# Fitting a nanobody to an archaeal DUF1947 protein

The target, an archaeal DUF1947 domain-containing protein, poses a problem of mixed chemistry. Its site places nonpolar side chains among charged and polar ones, mostly on helices and loops. A binder must cover nonpolar surface while leaving polar groups with either a partner or access to water. All structures and binding effects here are computed, not measured.

Target sequence: MICLSNGVVRVLKLKRRHFLKRSEVKKLSEEAHQFLGVVIPSEDIEVAFTQDDDEVYFHHGQPLLIRRGGKLFPSLKSLLAGSLTLPKVVVDMGAVPHVTNGADVMLPGIRAVDGAVKAGSLVVVVDEKHGKPLAVGESLLDTEAIKSGGKGKAIKNLHWIGDDYWLLGKAE

Starting nanobody: QLQLVESGGGLVQAGGSLRLSCTASGSTLLMGWFRQGPGKEREFVAVINYFGNRTYYVDSVKGRFTISRDNAKNTLYLQMNSLKSEDTAVYYCAAIDLDYGGEEYWGKGTRVTVSS

Folding the sequences together gives this model.
Amino acid sequence: MICLSNGVVRVLKLKRRHFLKRSEVKKLSEEAHQFLGVVIPSEDIEVAFTQDDDEVYFHHGQPLLIRRGGKLFPSLKSLLAGSLTLPKVVVDMGAVPHVTNGADVMLPGIRAVDGAVKAGSLVVVVDEKHGKPLAVGESLLDTEAIKSGGKGKAIKNLHWIGDDYWLLGKAE
Amino acid sequence: QLQLVESGGGLVQAGGSLRLSCTASGSTLLMGWFRQGPGKEREFVAVINYFGNRTYYVDSVKGRFTISRDNAKNTLYLQMNSLKSEDTAVYYCAAIDLDYGGEEYWGKGTRVTVSS
Repeated sequence: MICLSNGVVRVLKLKRRHFLKRSEVKKLSEEAHQFLGVVIPSEDIEVAFTQDDDEVYFHHGQPLLIRRGGKLFPSLKSLLAGSLTLPKVVVDMGAVPHVTNGADVMLPGIRAVDGAVKAGSLVVVVDEKHGKPLAVGESLLDTEAIKSGGKGKAIKNLHWIGDDYWLLGKAE
Repeated sequence: QLQLVESGGGLVQAGGSLRLSCTASGSTLLMGWFRQGPGKEREFVAVINYFGNRTYYVDSVKGRFTISRDNAKNTLYLQMNSLKSEDTAVYYCAAIDLDYGGEEYWGKGTRVTVSS
């Protein structure tokens, strides 16, 4: 096992880990619902801070949400578990190694897109063979612009399999 | 179903070198090495991403061990130099397969014994 769940791989240093107060959970829950359309647990949420004061929220030792530069998004682990969901962008299999190395998604690599994507929306990037989450990104285009095709950047990659946030273990 | 087969373990004198190999039956994203010494829990040794441009090591092996991969051969390597008795363990290959969505696969391990 790449023991991210059973052992500690600590490439991203975390500090000031603590459970959120009830009022803090309520505020986070409202933000998550408003901007992500998701429902998060009402208790047992921890927050930890990176060296750059970004935030990782944990539930029962697993990354749930990440805040970077003020932007809140689901952890890829929560999307893989199915506990949170986002609109999908489907990429060809040739794009998979590049996306999982942190590359942005370019229009020629996109095979399909959910019908409700807006510029600025968060999306989950999935592979075309199995529909498996690879990355969390911010769409730079709406659905119609993506479907029109062409060249250029479509999705800014925020979080991917194998990045520092993916490599986090349990909140300990 | 991804299969991982380690090789290259054996008995080596302290200060010596060994190279471990792990061949995967298919394409992988993350690959890594873990080890379990006698009476100890399995511990992380090293991990490498698909392109090989991001590597991470446990502090006790930095400067002595080098992880690498050859994607054309679906093979992971661990070059172990300046071996110490505390490096004695069963070494396990681990991988995340991009075809199976975050599932983790493990080899059966290869034994390394460092004699003093």

Numbering is sequential along each chain and follows no antibody scheme. Each design is compared with the parent sequence, meaning the best variant so far.

## 1. L30A

Binder Leu30 rests against target Gly162. The binder bearing L30A is predicted to engage the target far less tightly than the parent sequence does. No reliable bound arrangement emerges. Glycine has no side chain to offer, so the binder may need leucine's reach to cover this spot.

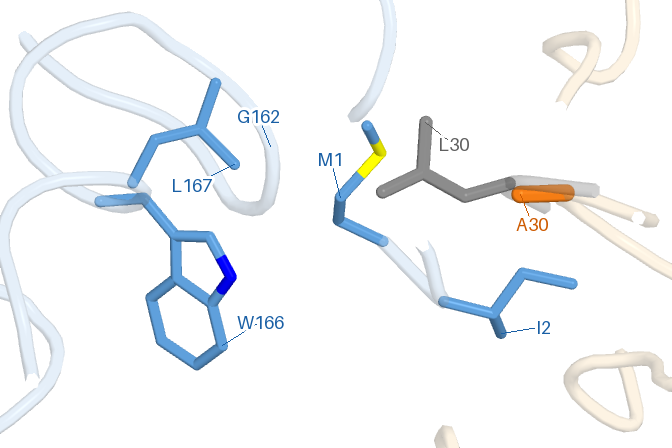
L30A is shown with the old side chain in gray, the new one in orange, and target residues including Gly162, Trp166 and Leu167 in blue. Dashes in these pictures mark polar contacts in a single prediction; a bond that most other predictions lack is treated as absent in the text.

## 2. Y50D

Binder Tyr50 lies against Pro97 in a target helix. With Y50D, the binder is a far weaker predicted hit than the parent sequence, and its placement is uncertain. Aromatic faces pair well with proline rings, a fit that a short, charged aspartate probably cannot reproduce.

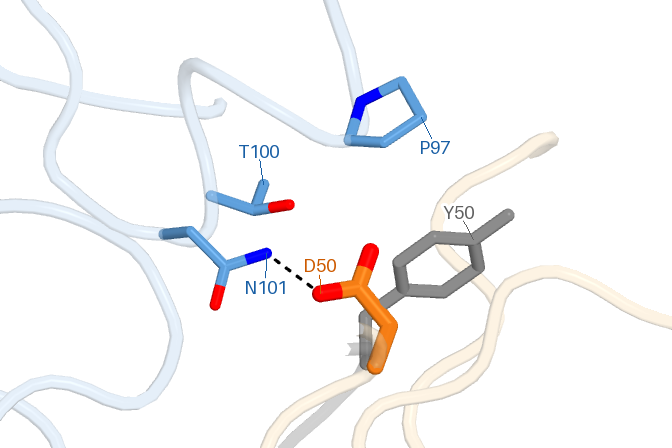
Y50D is shown with target Pro97, Thr100 and Asn101.

## 3. M31W + Y100N

Binder Met31 makes no lasting target contact, while binder Tyr100 grazes target Lys132. The M31W + Y100N variant seems, in the prediction, to bind more strongly than the parent sequence. Both replacements are carried forward.

Trp31 also lacks a steady contact, and Asn100 only brushes target His130 and Lys132. Binder Glu104 leaves target Met1 and gains a hydrogen bond to the backbone of target Leu4. These contacts do not clearly explain the gain, and neither replacement can be credited alone.

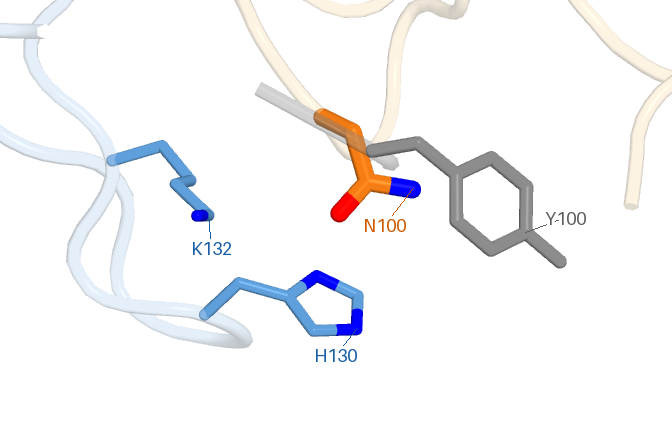
Y100N is shown with target His130 and Lys132.

## 4. E104M

Besides that hydrogen bond, binder Glu104 packs against target Cys3 and Leu4. Compared with the parent sequence, E104M is about equivalent in predicted binding, and it is not kept.

The binder shifts, bringing its Met104 and Phe34 onto target Ala171. Meanwhile, binder Phe34 leaves target Leu4, and binder Phe44 leaves target Val9. The gains and losses plausibly cancel.

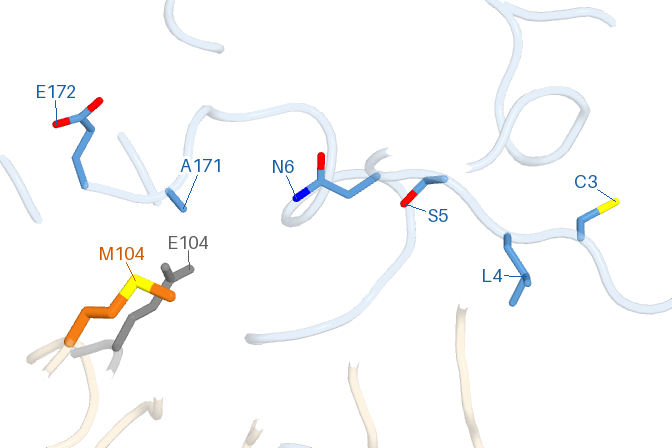
E104M appears with target residues including Cys3, Leu4 and Ala171.

## 5. L29V

Binder Leu29 touches the target's helical Val96 and Thr100. L29V is predicted to weaken binding greatly, and it yields no dependable model of the complex. Valine is also nonpolar but is shorter and branches nearer the backbone, which suggests that shape matters here.

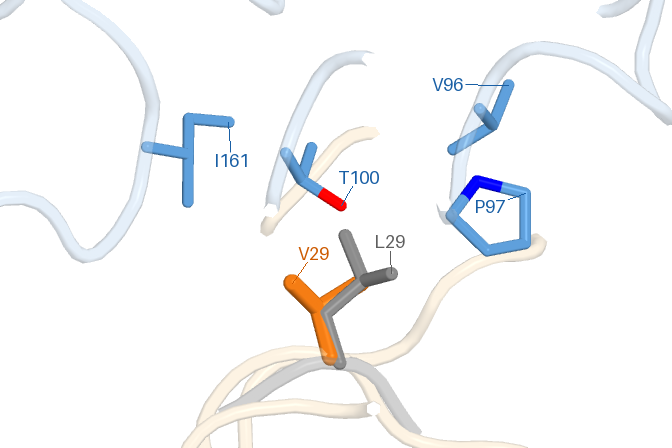
L29V appears with target Val96, Pro97, Thr100 and Ile161.

## 6. L30T

This replacement changes the binder leucine that covers target Gly162. The binder bearing L30T is expected to engage the target far less tightly than the parent sequence does. Its contacts cannot be assigned with confidence. Threonine, like alanine, probably falls short of the target, and it adds a hydroxyl that is costly to bury.

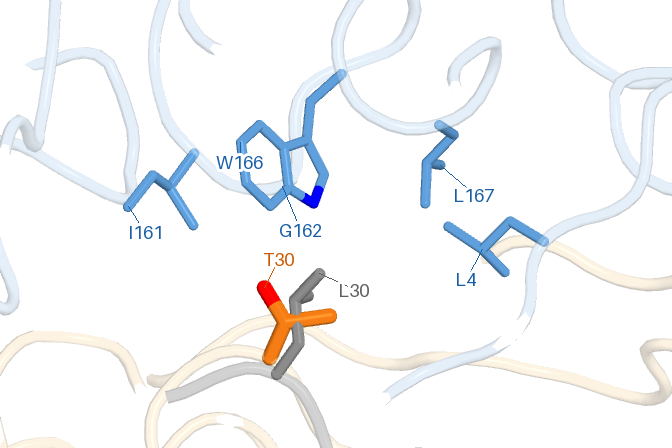
L30T appears with target residues including Gly162, Trp166 and Leu167.

## 7. L29W

Tryptophan replaces the binder leucine beside target Val96 and Thr100. The result is a far weaker predicted hit than the parent sequence, with no well-defined binding position. The indole may be too bulky, so both a smaller and a larger nonpolar side chain appear to fit poorly.

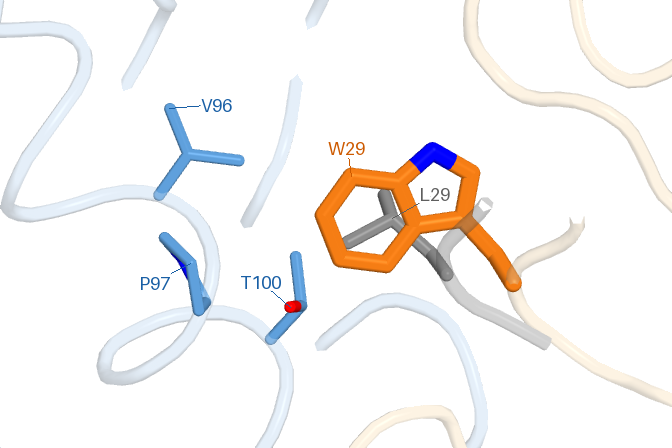
L29W is drawn with target Val96, Pro97 and Thr100.

## 8. E104F

Binder Glu104 still contacts target Cys3 and Leu4, with a hydrogen bond to the latter's backbone. By computation, the E104F variant seems to bind more strongly than the parent sequence. It is carried forward alongside M31W + Y100N.

The binder repositions, and its Phe104 meets target Trp166 and Ala171. Binder Glu103 gains a salt bridge to target Lys77 and touches target Leu80, while binder Phe34 leaves target Leu4. Methionine also reaches Ala171, so phenylalanine's advantage may lie in aromatic packing with Trp166, helped by the new Glu103 contacts.

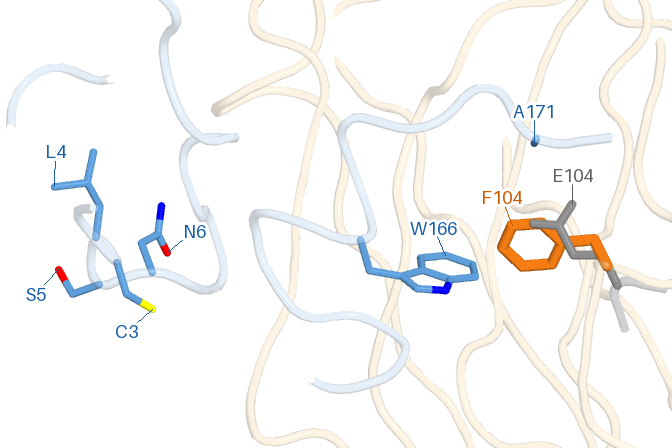
E104F is drawn with target residues including Cys3, Leu4, Trp166 and Ala171.

## 9. L29F

Binder Leu29 now sits against target Val96. Relative to the parent sequence, L29F is far weaker in predicted binding, and no trustworthy placement results. A flat, rigid ring apparently substitutes poorly for leucine's branched tip.

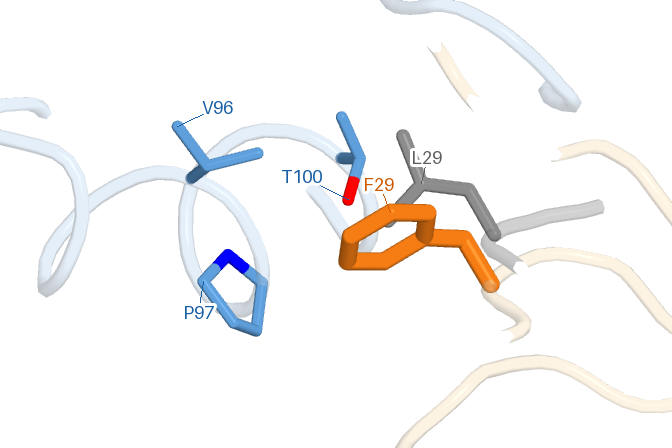
L29F is shown with target Val96, Pro97 and Thr100.

## 10. L29F + D99Y

Binder Leu29 contacts target Val96, and binder Asp99 makes a backbone hydrogen bond to target His130. L29F + D99Y greatly weakens modelled binding.

Phe29 touches target Val96 and Pro97, while Tyr99 keeps the hydrogen bond and reaches target Met93. Binder Leu98 gains contact with target Val96 and Thr100. However, binder Asn100 leaves target His130, and binder Glu103 loses target Lys77 and Leu80. New packing evidently need not improve the overall fit. Since L29F fares badly alone, the effect of D99Y remains unclear.

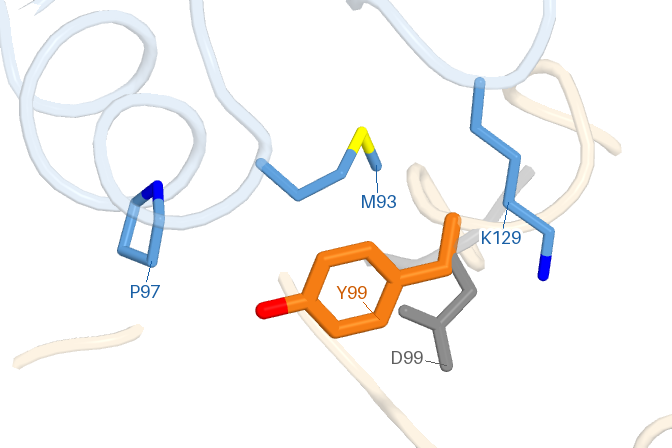
D99Y is shown with target Met93, Pro97 and Lys129.

## 11. G101T + G102N

Binder Gly101 skims target Lys132, and binder Gly102 lightly contacts target Leu80 and Trp166. The binder bearing G101T + G102N is predicted to engage the target less tightly than the parent sequence does.

Thr101 meets target Leu134, and Asn102 meets target Leu80 and Lys132. But the binder moves, separating its Tyr56 from target Leu167 and breaking salt bridges from its Asp59 and Glu103 to target Lys13 and Lys77, respectively. Filling space locally may disturb the wider interface, though either replacement could be responsible.

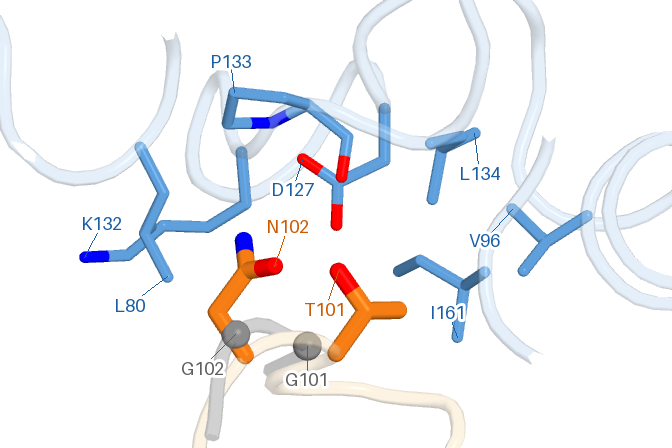
G101T + G102N appears with target residues including Leu80, Lys132 and Leu134.

## 12. Y50T

Threonine replaces the binder tyrosine that covers target Pro97. This binder is a far weaker computed hit than the parent sequence, and its bound geometry is unresolved. Because threonine is neutral, the missing ring seems a better common explanation for Y50D and Y50T than charge.

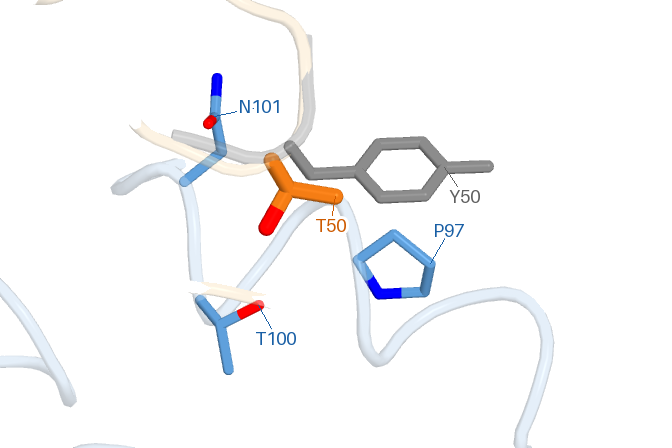
Y50T appears with target Pro97, Thr100 and Asn101.

## 13. Y50W

Here binder Tyr50, against target Pro97, gives way to a larger aromatic residue. The Y50W variant seems, as modelled, to bind far less strongly than the parent sequence.

Trp50 still touches Pro97, although binder Glu103 loses its salt bridge to target Lys77. That hardly explains so large a drop. Tyrosine's particular size or its hydroxyl may matter beyond aromaticity.

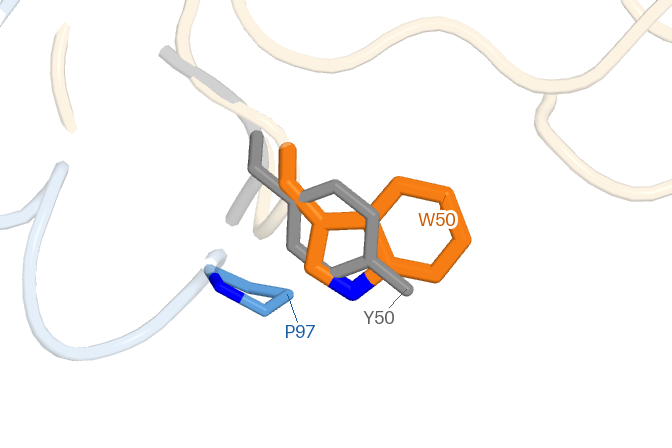
Y50W is drawn with target Pro97.

## 14. G102D

Binder Gly102 has only glancing contact with target Leu80 and Trp166. Against the parent sequence, G102D comes out weaker in predicted binding.

Asp102 packs against target Leu80 and forms a salt bridge with target Lys132, and binder Leu29 regains target Thr100. Yet binder Leu30, Tyr56 and Glu103 lose their respective contacts with target Trp166, Leu167 and Lys77. As in design 11, a side chain here accompanies losses elsewhere, suggesting that glycine's small size or backbone freedom helps seat the binder.

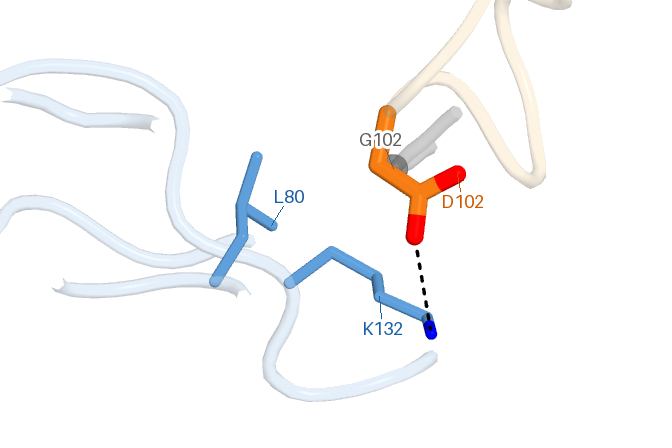
G102D is drawn with target Leu80 and Lys132.

## 15. F51H

Binder Phe51 spans the target's helical Pro97, His98 and Asn101. F51H is expected to weaken binding sharply, and the complex cannot be modelled with confidence. Histidine's smaller, more polar ring probably covers this surface less well and costs more to remove from water.

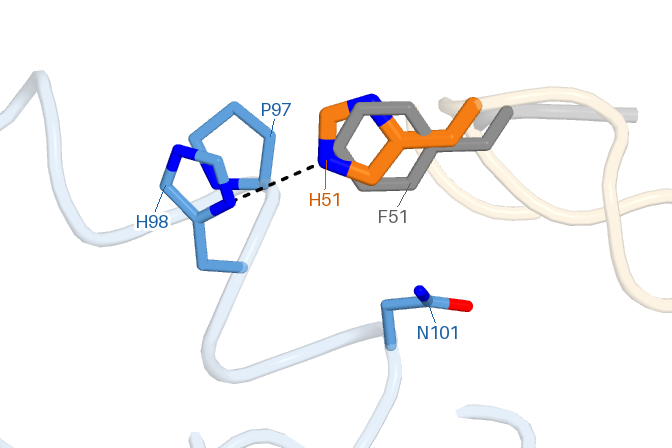
F51H is shown with target Pro97, His98 and Asn101.

## 16. G101P

Binder Gly101 only just reaches target Lys132. The binder bearing G101P is predicted to engage the target far more tightly than the parent sequence does, and the replacement is kept.

Pro101 nestles against target Lys132 and Leu134, while binder Asn100 gains a hydrogen bond to that lysine. Proline probably supplies nonpolar surface while stiffening the loop in a suitable shape. Threonine also reaches Leu134 in design 11, but the accompanying G102N prevents a clean comparison.

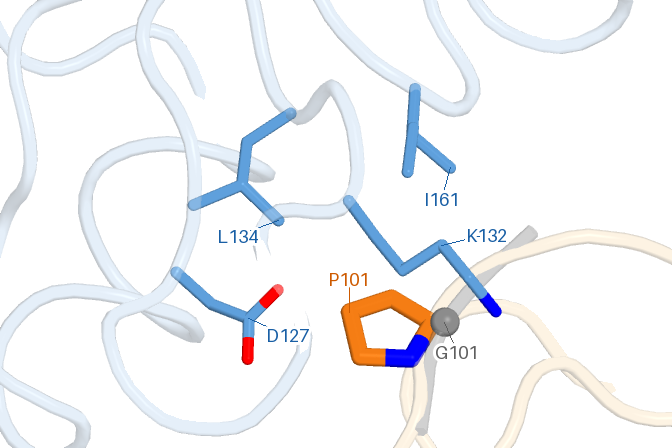
G101P is shown with target Asp127, Lys132, Leu134 and Ile161.

## What this target wants from a binder

The best design overall carries M31W + Y100N + G101P + E104F. Its predicted binding is far stronger than that of the start, and its interface is modelled with confidence.

Final sequence: QLQLVESGGGLVQAGGSLRLSCTASGSTLLWGWFRQGPGKEREFVAVINYFGNRTYYVDSVKGRFTISRDNAKNTLYLQMNSLKSEDTAVYYCAAIDLDNPGEFYWGKGTRVTVSS

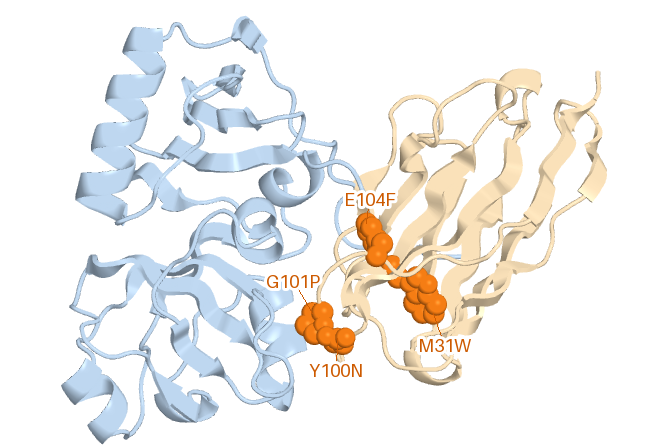
The final complex shows the target in pale blue and the binder in pale orange, with side chains that differ from the start as orange spheres.

Against the target's helical stretch from Val96 to Asn101, the predictions favor a branched leucine at binder position 29, tyrosine at 50 and a nonpolar phenyl ring at 51. They also favor leucine's reach at binder position 30, against target Gly162 and Trp166. Every replacement tried at these positions fares far worse, even chemically similar ones.

In the binder's long loop, they favor rigid proline at 101 against target Lys132 and Leu134, glycine at 102, and an aromatic ring at 104 against target Trp166 and Ala171. Binder Trp31 and Asn100 are supported only as a pair. Polar contacts complete the modelled interface, though none is tested in isolation: binder Asn49 and Tyr56 hydrogen-bond to target Asn101 and Asp164, and binder Asp59 and Asp99 pair with target Lys13 and Lys129, respectively.

The predictions argue against shrinking or reshaping the binder's packing residues at 29, 30, 50 and 51, and against adding a local contact, even a salt bridge, at the expense of the fit elsewhere.